User: The target is transcription initiation factor TFB from Natrinema.

Target sequence: MNVELELPAQPIAATDRILRLATELEVPDHVRRRALELAQRACERGLTIGCRPSGVAAGCLYLAAQRVGLCLSQQRIADIASTSPNTLRSRRDELLEIDT

Starting nanobody: QVQLQESGGGLVQAGGSLRLSCAASAALFSRSNMGWYRQAPGKERAAAAAARRDGNTGAADSVKGRFTISRDNAKNTVYLQMNSLKPEDTAVYYCAAIVFGGRLTRYWGQGTQVTVSS

In silico complex, binder last:
């Protein structure tokens, strides 16, 4: 019984996945930070419930990179995240509703 | 007037179960991720469970395995089955509809009190 659910102030489940994606994709620090901010906002708005952390992380990283003109392949991000481009795009579209 | 109508709250002993219901208009329901939020005394309102437009459902980690959300599209209704209730689950539970389509709009129900006694 090693899994303990933590209080709401704890890191979001997608955080580890974003950090791993950012490292593997060698994105700039500001892209990584923005992706983490998007994930936090999505969690606060209830957009992450019913979503796998890998899909949330892929969508957040892709959108953050897109906003600064960094051209990352959806397929490459999805492959590294162990998700699909369709899932990535669905998460990205929902994140656009909160990225203002 | 009221676009979301909650029911099913009440007082229950620890270990017990409750089922919350939330009915919505067909138009609102079809365009929305439906969810349940809760606000415990002294805490911020937090998401508990969601039934998304795409059919996927889930619950927050704090209630995973105990709370199950289901969505009946024919009745435009979502349900929250709450099992193995603990005193920590005591809160006002709100149904919410999160509408996507060019801007984020969130509709709230009036809230229903759930009280779990030890």
């Amino acid at each position: 019984m090693n899994v303990e659910l933590e209080l709401p102030a704890q890191p979001i489940a997608a955080t580890d996945r974003i950090l791993r994606l950012a490292t593997e994709l060698e994105v700039p620090d500001h892209v990584r930070r923005r992706a983490l901010e998007l994930a936090q906002r999505a969690c606060e708005r209830g957009l992450t419930i019913g979503c796998r952390p890998s899909g949330v992380a892929a969508g957040c990283l892709y959108l953050a990179a897109q906003r600064v003109g960094l051209c990352l392949s959806q397929q490459r991000i999805a492959d590294i995240a162990s998700t699909s481009p369709n899932t990535l795009r669905s998460r990205r579209d929902e994140l656009l509703e909160i990225d203002t | 007037q009221v676009q979301l109508q909650e029911s099913g709250g009440g007082l229950v002993q620890a270990g017990g179960s409750l089922r919350l219901s939330c009915a919505a208009s067909a138009a609102l329901f079809s365009r929305s991720n439906m969810g349940w939020y809760r606000q415990a005394p002294g805490k911020e309102r937090a998401a508990a469970a969601a039934a998304r437009r795409d059919g996927n459902t889930g619950a927050a980690d704090s209630v995973k395995g105990r709370f199950t959300i289901s969505r009946d599209n024919a009745k435009n209704t979502v349900y929250l089955q709450m099992n193995s209730l603990k005193p920590e689950d005591t809160a006002v539970y709100y149904c919410a509809a999160i509408v996507f389509g060019g801007r984020l709009t969130r509709y709230w129900g009036q809230g229903t009190q759930v009280t779990v006694s030890s």

All structures and binding effects discussed here are predicted by computation, not measured in a laboratory.

Numbering sequentially along each chain, what do the binder substitutions Gly58→Thr and Ala59→Leu do?

Expert: The starting design has no reliable pose, so these CDR2 residues have no assignable contacts. Predicted affinity decreases. The variant cannot be placed confidently either, which leaves the drop unexplained, and the start remains the incumbent.

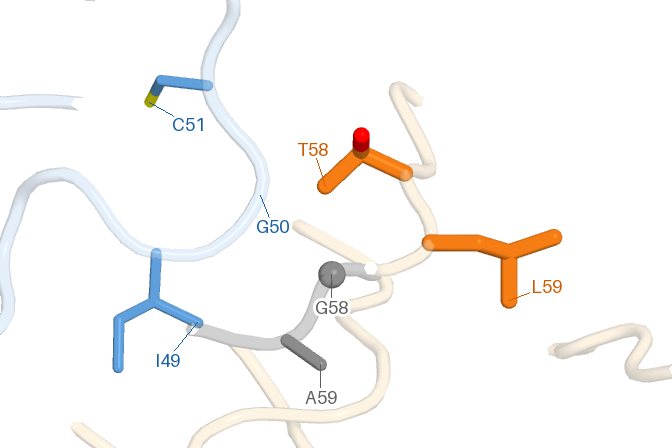
Gly58→Thr and Ala59→Leu near target Ile49, Gly50 and Cys51, with old side chains gray, new ones orange and target residues blue. In every panel, a dashed line is a polar contact in that particular model; the text follows the consensus of the predictions, so the two can differ.

User: What about Asn33→Glu in CDR1 with Arg52→Asp in CDR2?

Expert: Neither original residue has a known partner. The pair underperforms in silico and is dropped. It makes the binder more negative, but without a dependable pose that cannot be tied to any target residue.

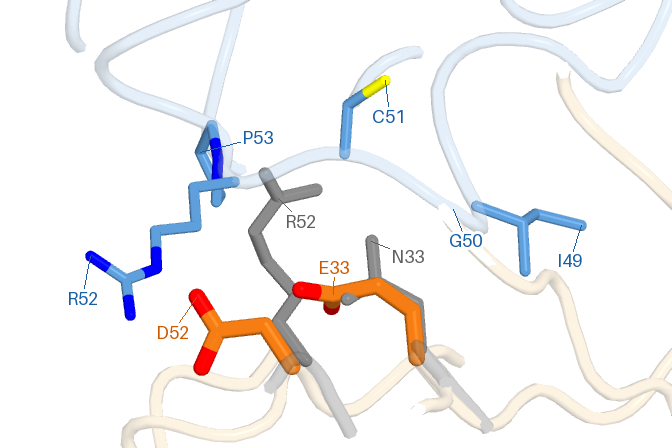
Arg52→Asp and Asn33→Glu near target Ile49 through Pro53, with the old binder laid onto the new pose.

User: And Gly58→Glu with Arg103→Met?

Expert: These lie in CDR2 and CDR3, again without established contacts. Predicted binding is weaker, so the incumbent stays. The placement is still too uncertain to suggest why.

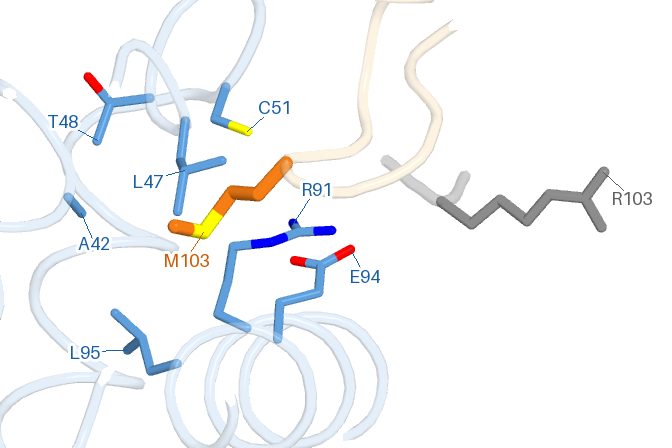
Arg103→Met near target Leu47, Cys51, Arg91 and Glu94, with the old binder overlaid on the new pose.

User: How do Arg31→Ser and Val99→Leu fare?

Expert: This removes a CDR1 charge and enlarges a nonpolar CDR3 residue, neither with a defined partner. Predicted affinity is essentially unchanged. No convincing pose emerges, and the pair is not adopted.

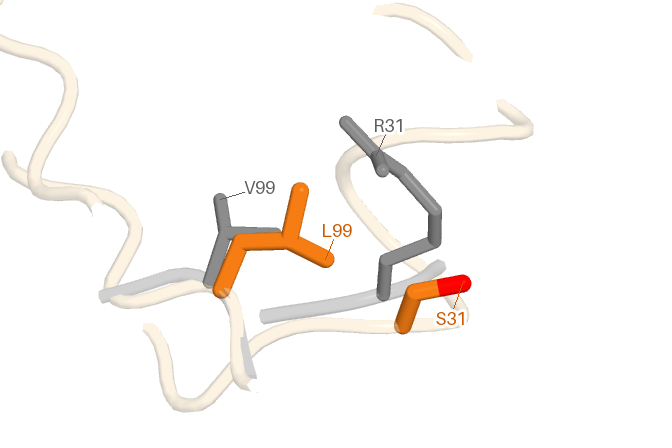
Arg31→Ser and Val99→Leu, with no target residue close enough to draw.

User: What happens with Gly102→Ala, Arg103→Tyr and Arg106→Lys?

Expert: All three sit in CDR3, whose contacts are undetermined. The variant underperforms the start in silico and is set aside. Its pose is also unresolved, so no structural explanation is available.

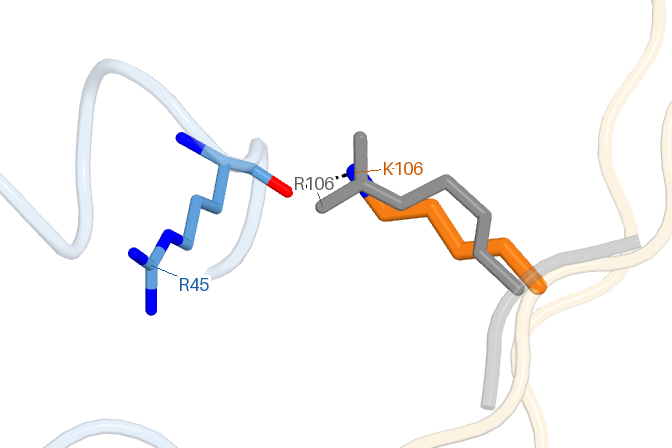
Arg106→Lys beside target Arg45.

User: How about Ser32→Ala in CDR1, with Gly101→Thr and Arg106→Tyr in CDR3?

Expert: The old residues have no trustworthy contacts. Predicted affinity increases, and this design becomes the incumbent. It has a credible pose, in which binder Tyr106 hydrogen-bonds to the backbone of target Arg45, while Ala32 and Thr101 make no consistent contact. Removing an arginine near target Arg45 may relieve charge repulsion, though the trial isolates none of the three substitutions.

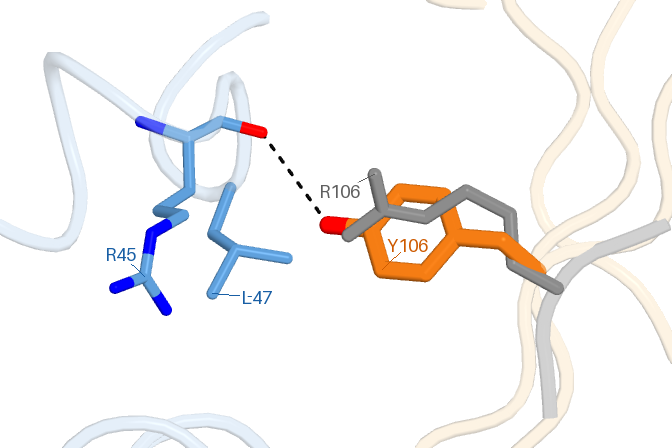
Arg106→Tyr near target Arg45 and Leu47, with the old binder laid onto the new pose.

User: From there, what do Arg52→Pro and Arg103→Val do?

Expert: Binder Arg52 rests against target Gly50 and Cys51 and forms a salt bridge with Glu94, despite the nearby positive charge of target Arg91. Binder Arg103 only grazes target Glu97. Predicted binding is much weaker, and the incumbent stands. The pose becomes uncertain. Proline cannot form the salt bridge and restricts the backbone, making it the likelier cause, although valine may contribute.

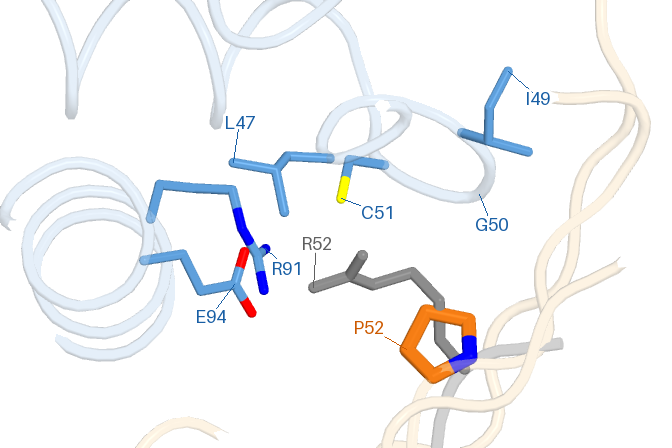
Arg52→Pro among target Gly50, Cys51, Arg91 and Glu94.

User: What about Asn56→Tyr with Arg103→Tyr?

Expert: Asn56 in CDR2 brushes target Gly50, as Arg103 does target Glu97. The variant underperforms by a wide margin in silico and is discarded. It has no dependable pose. Such light original contacts explain little, though two bulky rings may be hard to fit at the edge of the interface.

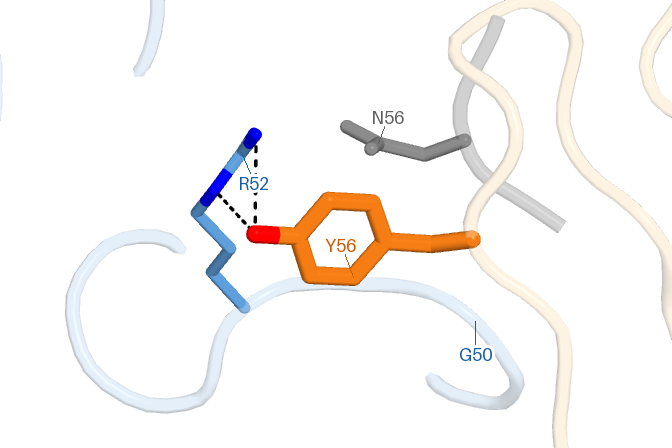
Asn56→Tyr near the target's Gly50 and Arg52.

User: And Arg52→Thr, Asn56→Glu and Phe100→Leu together?

Expert: Binder Arg52 pairs with target Glu94, Asn56 skims target Gly50, and Phe100 in CDR3 lies against target Asp93. Predicted affinity decreases sharply, so none is kept. New contacts cannot be assigned. Losing the salt bridge while adding a negative charge and removing an aromatic ring offers several possible causes.

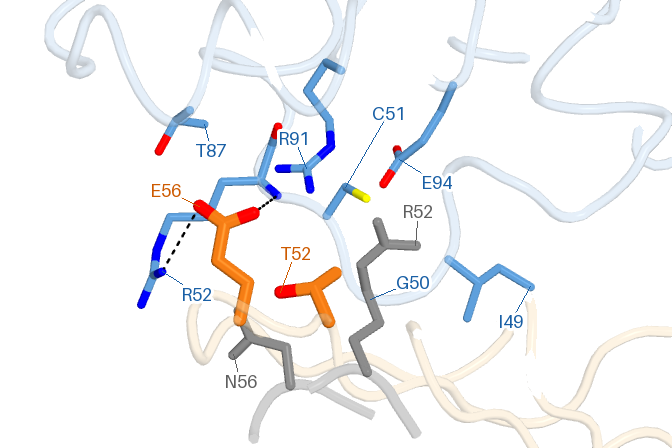
Arg52→Thr and Asn56→Glu near target Gly50, Cys51, Arg91 and Glu94.

User: What comes of Ala50→Phe with Arg103→Tyr?

Expert: Ala50 in CDR2 sets its methyl group against target Ile49, and Arg103 lightly meets target Glu97. Predicted binding is far weaker than the incumbent's, and the pair is dropped. No clear pose survives. Phenylalanine may crowd a space suited to alanine, but Tyr103 also appears in two earlier losing trials and could share the blame.

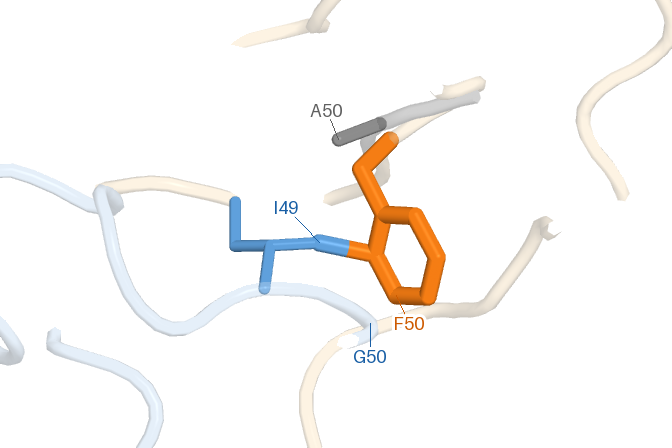
Ala50→Phe beside target Ile49 and Gly50.

User: How does the design respond to Gly58→Ser and Tyr106→Phe?

Expert: Gly58 just reaches target Ile49 and Gly50, while Tyr106 hydrogen-bonds to the backbone of target Arg45. Predicted affinity decreases steeply, leaving the incumbent in place. The variant's placement is unreliable. Either the added side chain at 58 or the missing hydroxyl at 106 could be responsible.

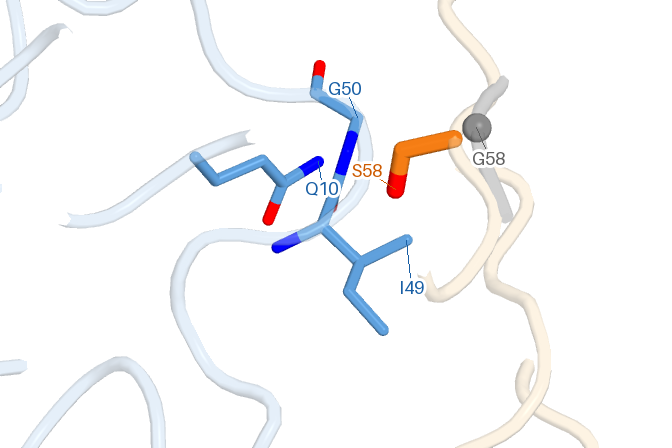
Gly58→Ser near target Gln10, Ile49 and Gly50, with the variant laid onto the earlier design's pose.

User: And Gly102→Arg with Tyr106→Phe?

Expert: Gly102 has no persistent contact, and Tyr106 has its bond to target Arg45. This pair outperforms in silico and gives the new incumbent. Arg102 grazes target Glu97, Phe106 brushes target Arg45 and Leu47, and Phe100 shifts from target Asp93 to Glu94. A positive charge near the glutamates may help, as may the repacking. The hydroxyl at 106 appears dispensable here, which casts suspicion on Ser58 in the previous trial.

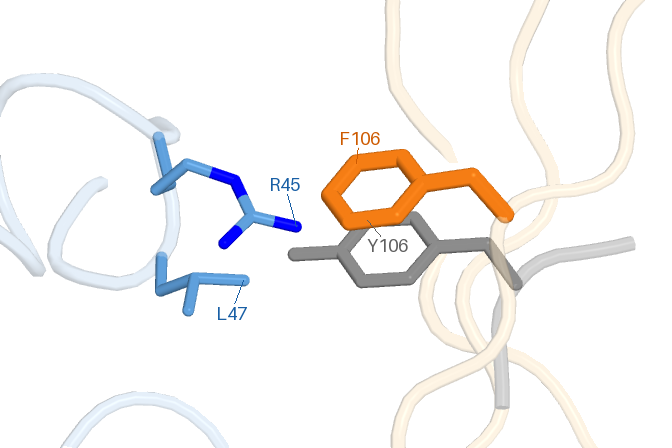
Tyr106→Phe beside target Arg45 and Leu47.

User: What do Gly58→Ala and Leu104→Ile do to that design?

Expert: Gly58 still skims target Ile49 and Gly50, and Leu104 in CDR3 nestles against target Leu47 and Glu97. Predicted binding is much weaker, so neither carries forward. The pose is no longer well defined. Isoleucine branches closer to the backbone than leucine and may fit poorly, while position 58 may need glycine's small size or flexibility.

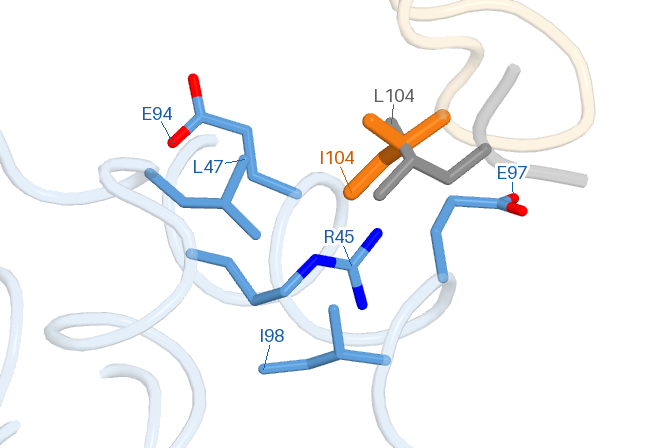
Leu104→Ile among target Arg45, Leu47, Glu94, Glu97 and Ile98.

User: What about Ala50→Phe with Leu104→Glu?

Expert: Ala50 sits against target Ile49, and Leu104 against target Leu47 and Glu97. In silico the variant underperforms heavily, and the incumbent holds. There is no reliable pose to inspect. Glutamate would put a negative charge beside a nonpolar residue and another glutamate, a plausible mismatch, and the ring at 50 may again be too large.

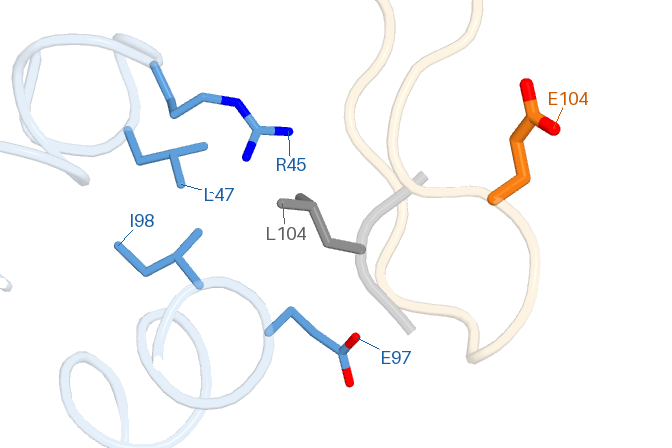
Leu104→Glu near target Leu47, Glu97 and Ile98, with the variant overlaid on the earlier design's pose.

User: How do Arg52→His and Leu104→Ile fare?

Expert: In this incumbent, binder Arg52 hydrogen-bonds to the backbone of target Leu47 as well as contacting Gly50, Cys51 and Glu94. Leu104 meets target Leu47 and Glu97. Predicted affinity decreases greatly, and both are rejected. The new contacts are uncertain. Histidine is shorter than arginine and mostly neutral, so it probably cannot replace those interactions, but Ile104 is a suspect too.

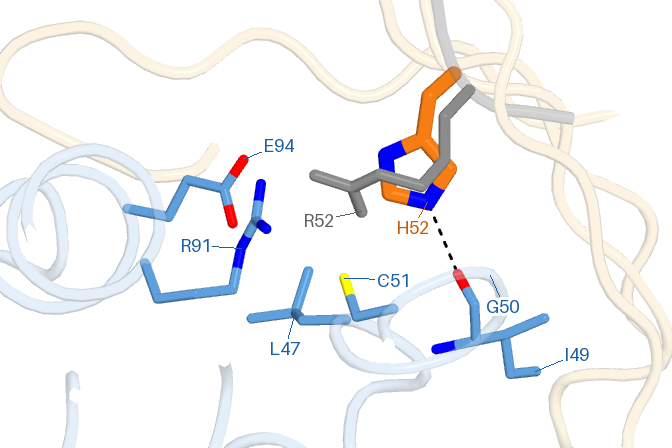
Arg52→His near target Leu47, Gly50, Cys51, Arg91 and Glu94.

User: What happens with Ala50→Gln, Ala59→Arg and Arg102→Lys?

Expert: Both alanines touch target Ile49, Ala59 only faintly, and Arg102 just reaches target Glu97. Predicted binding is far weaker, so the incumbent is unchanged. The variant cannot be placed with confidence. Lysine preserves the charge at 102, so long polar side chains around the hydrophobic Ile49 seem the likelier problem.

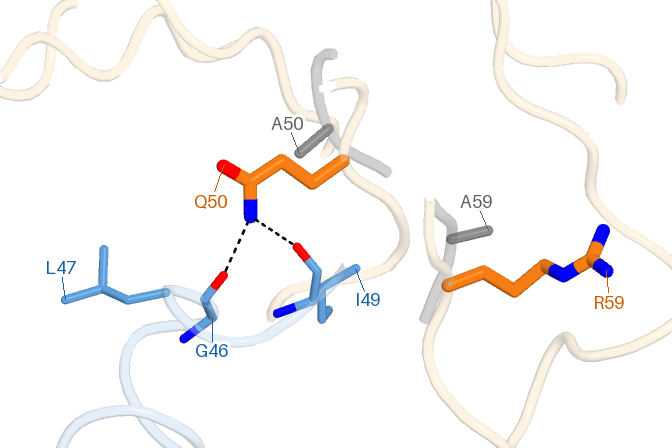
Ala50→Gln and Ala59→Arg near target Gly46, Leu47 and Ile49.

User: And Val99→Leu with Arg102→Gly?

Expert: Val99 makes no stable contact, and Arg102 has only its glancing one with target Glu97. Predicted affinity increases, making this the incumbent. Leu99 now brushes Glu97, and the backbones of binder Thr101, Gly102 and Arg103 all hydrogen-bond to it. Binder Phe100 gains packing against Glu97 as Leu104 gives it up.

Glycine may let CDR3 curl its backbone around the carboxylate. Yet earlier designs have Gly102 without these bonds, and Leu99 brings no gain alongside Ser31 in the starting design, so the effect probably depends on the combination of loop residues.

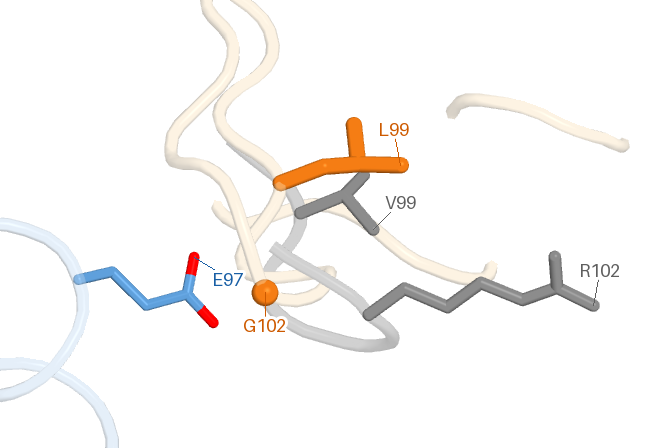
Arg102→Gly and Val99→Leu around target Glu97.

User: What about Thr57→Tyr with Phe100→Asn?

Expert: Thr57 in CDR2 lightly contacts target Gly50, while Phe100 lies across target Leu47, Glu94 and Glu97. The variant underperforms severely in silico and is not kept. It lacks a credible pose. A small polar asparagine probably cannot replace the ring's broad packing surface, though added bulk at 57 may also matter.

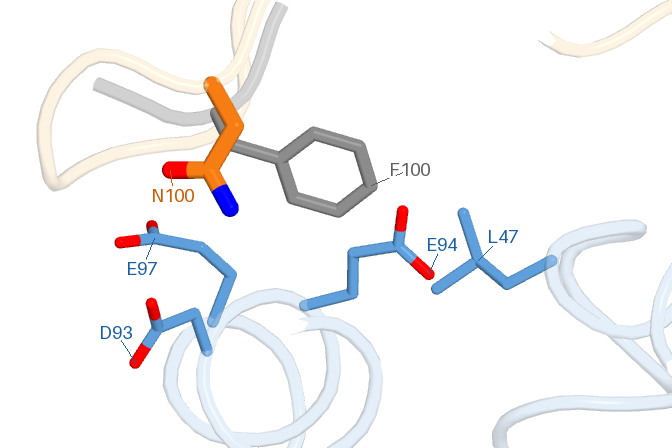
Phe100→Asn among target Leu47, Asp93, Glu94 and Glu97.

User: Which design is best overall?

Expert: It is the incumbent reached through Val99→Leu and Arg102→Gly: QVQLQESGGGLVQAGGSLRLSCAASAALFSRANMGWYRQAPGKERAAAAAARRDGNTGAADSVKGRFTISRDNAKNTVYLQMNSLKPEDTAVYYCAAILFTGRLTFYWGQGTQVTVSS

Its net changes from the start are Ser32→Ala, Val99→Leu, Gly101→Thr and Arg106→Phe. Its predicted binding is far stronger than the start's, although the modelled interface is only moderately confident.

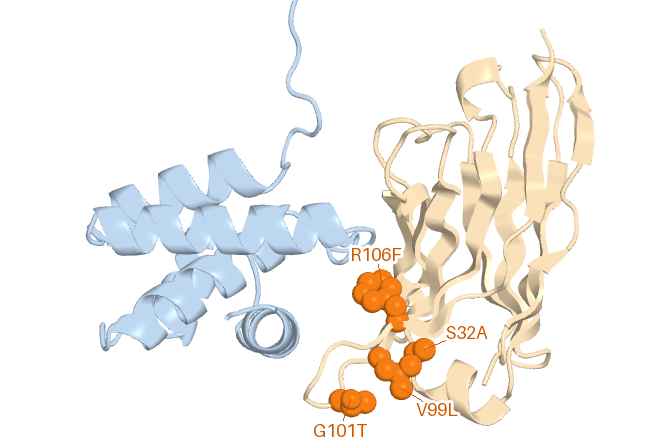
The whole final complex, with the target pale blue, the binder pale orange and side chains that differ from the start as orange spheres.

User: What does this target want from a binder?

Expert: The predictions favor a binder that covers the target loop from Gly46 to Cys51 and engages the helical residues Glu94 and Glu97. Every trial combines substitutions, so preferences at single positions are inferences.

In CDR2, they favor a small nonpolar Ala50 against target Ile49, glycine at 58, and a long, positive Arg52 that reaches both Glu94 and the Leu47 backbone on the target. In CDR3, they favor aromatic Phe100 and aliphatic Leu104 against target Leu47, with the backbone of residues 101 to 104 hydrogen-bonding to target Glu97, an arrangement seen with Leu99 and Gly102 together. Framework Tyr37 bonds to the backbone of target Arg45, and an uncharged aromatic residue seems to suit binder position 106 nearby.

The predictions disfavor designs that replace binder Arg52 or Gly58, put bulky residues at 50, 56 or 57, place tyrosine at 103, remove the ring at 100, or change the branching or charge of Leu104.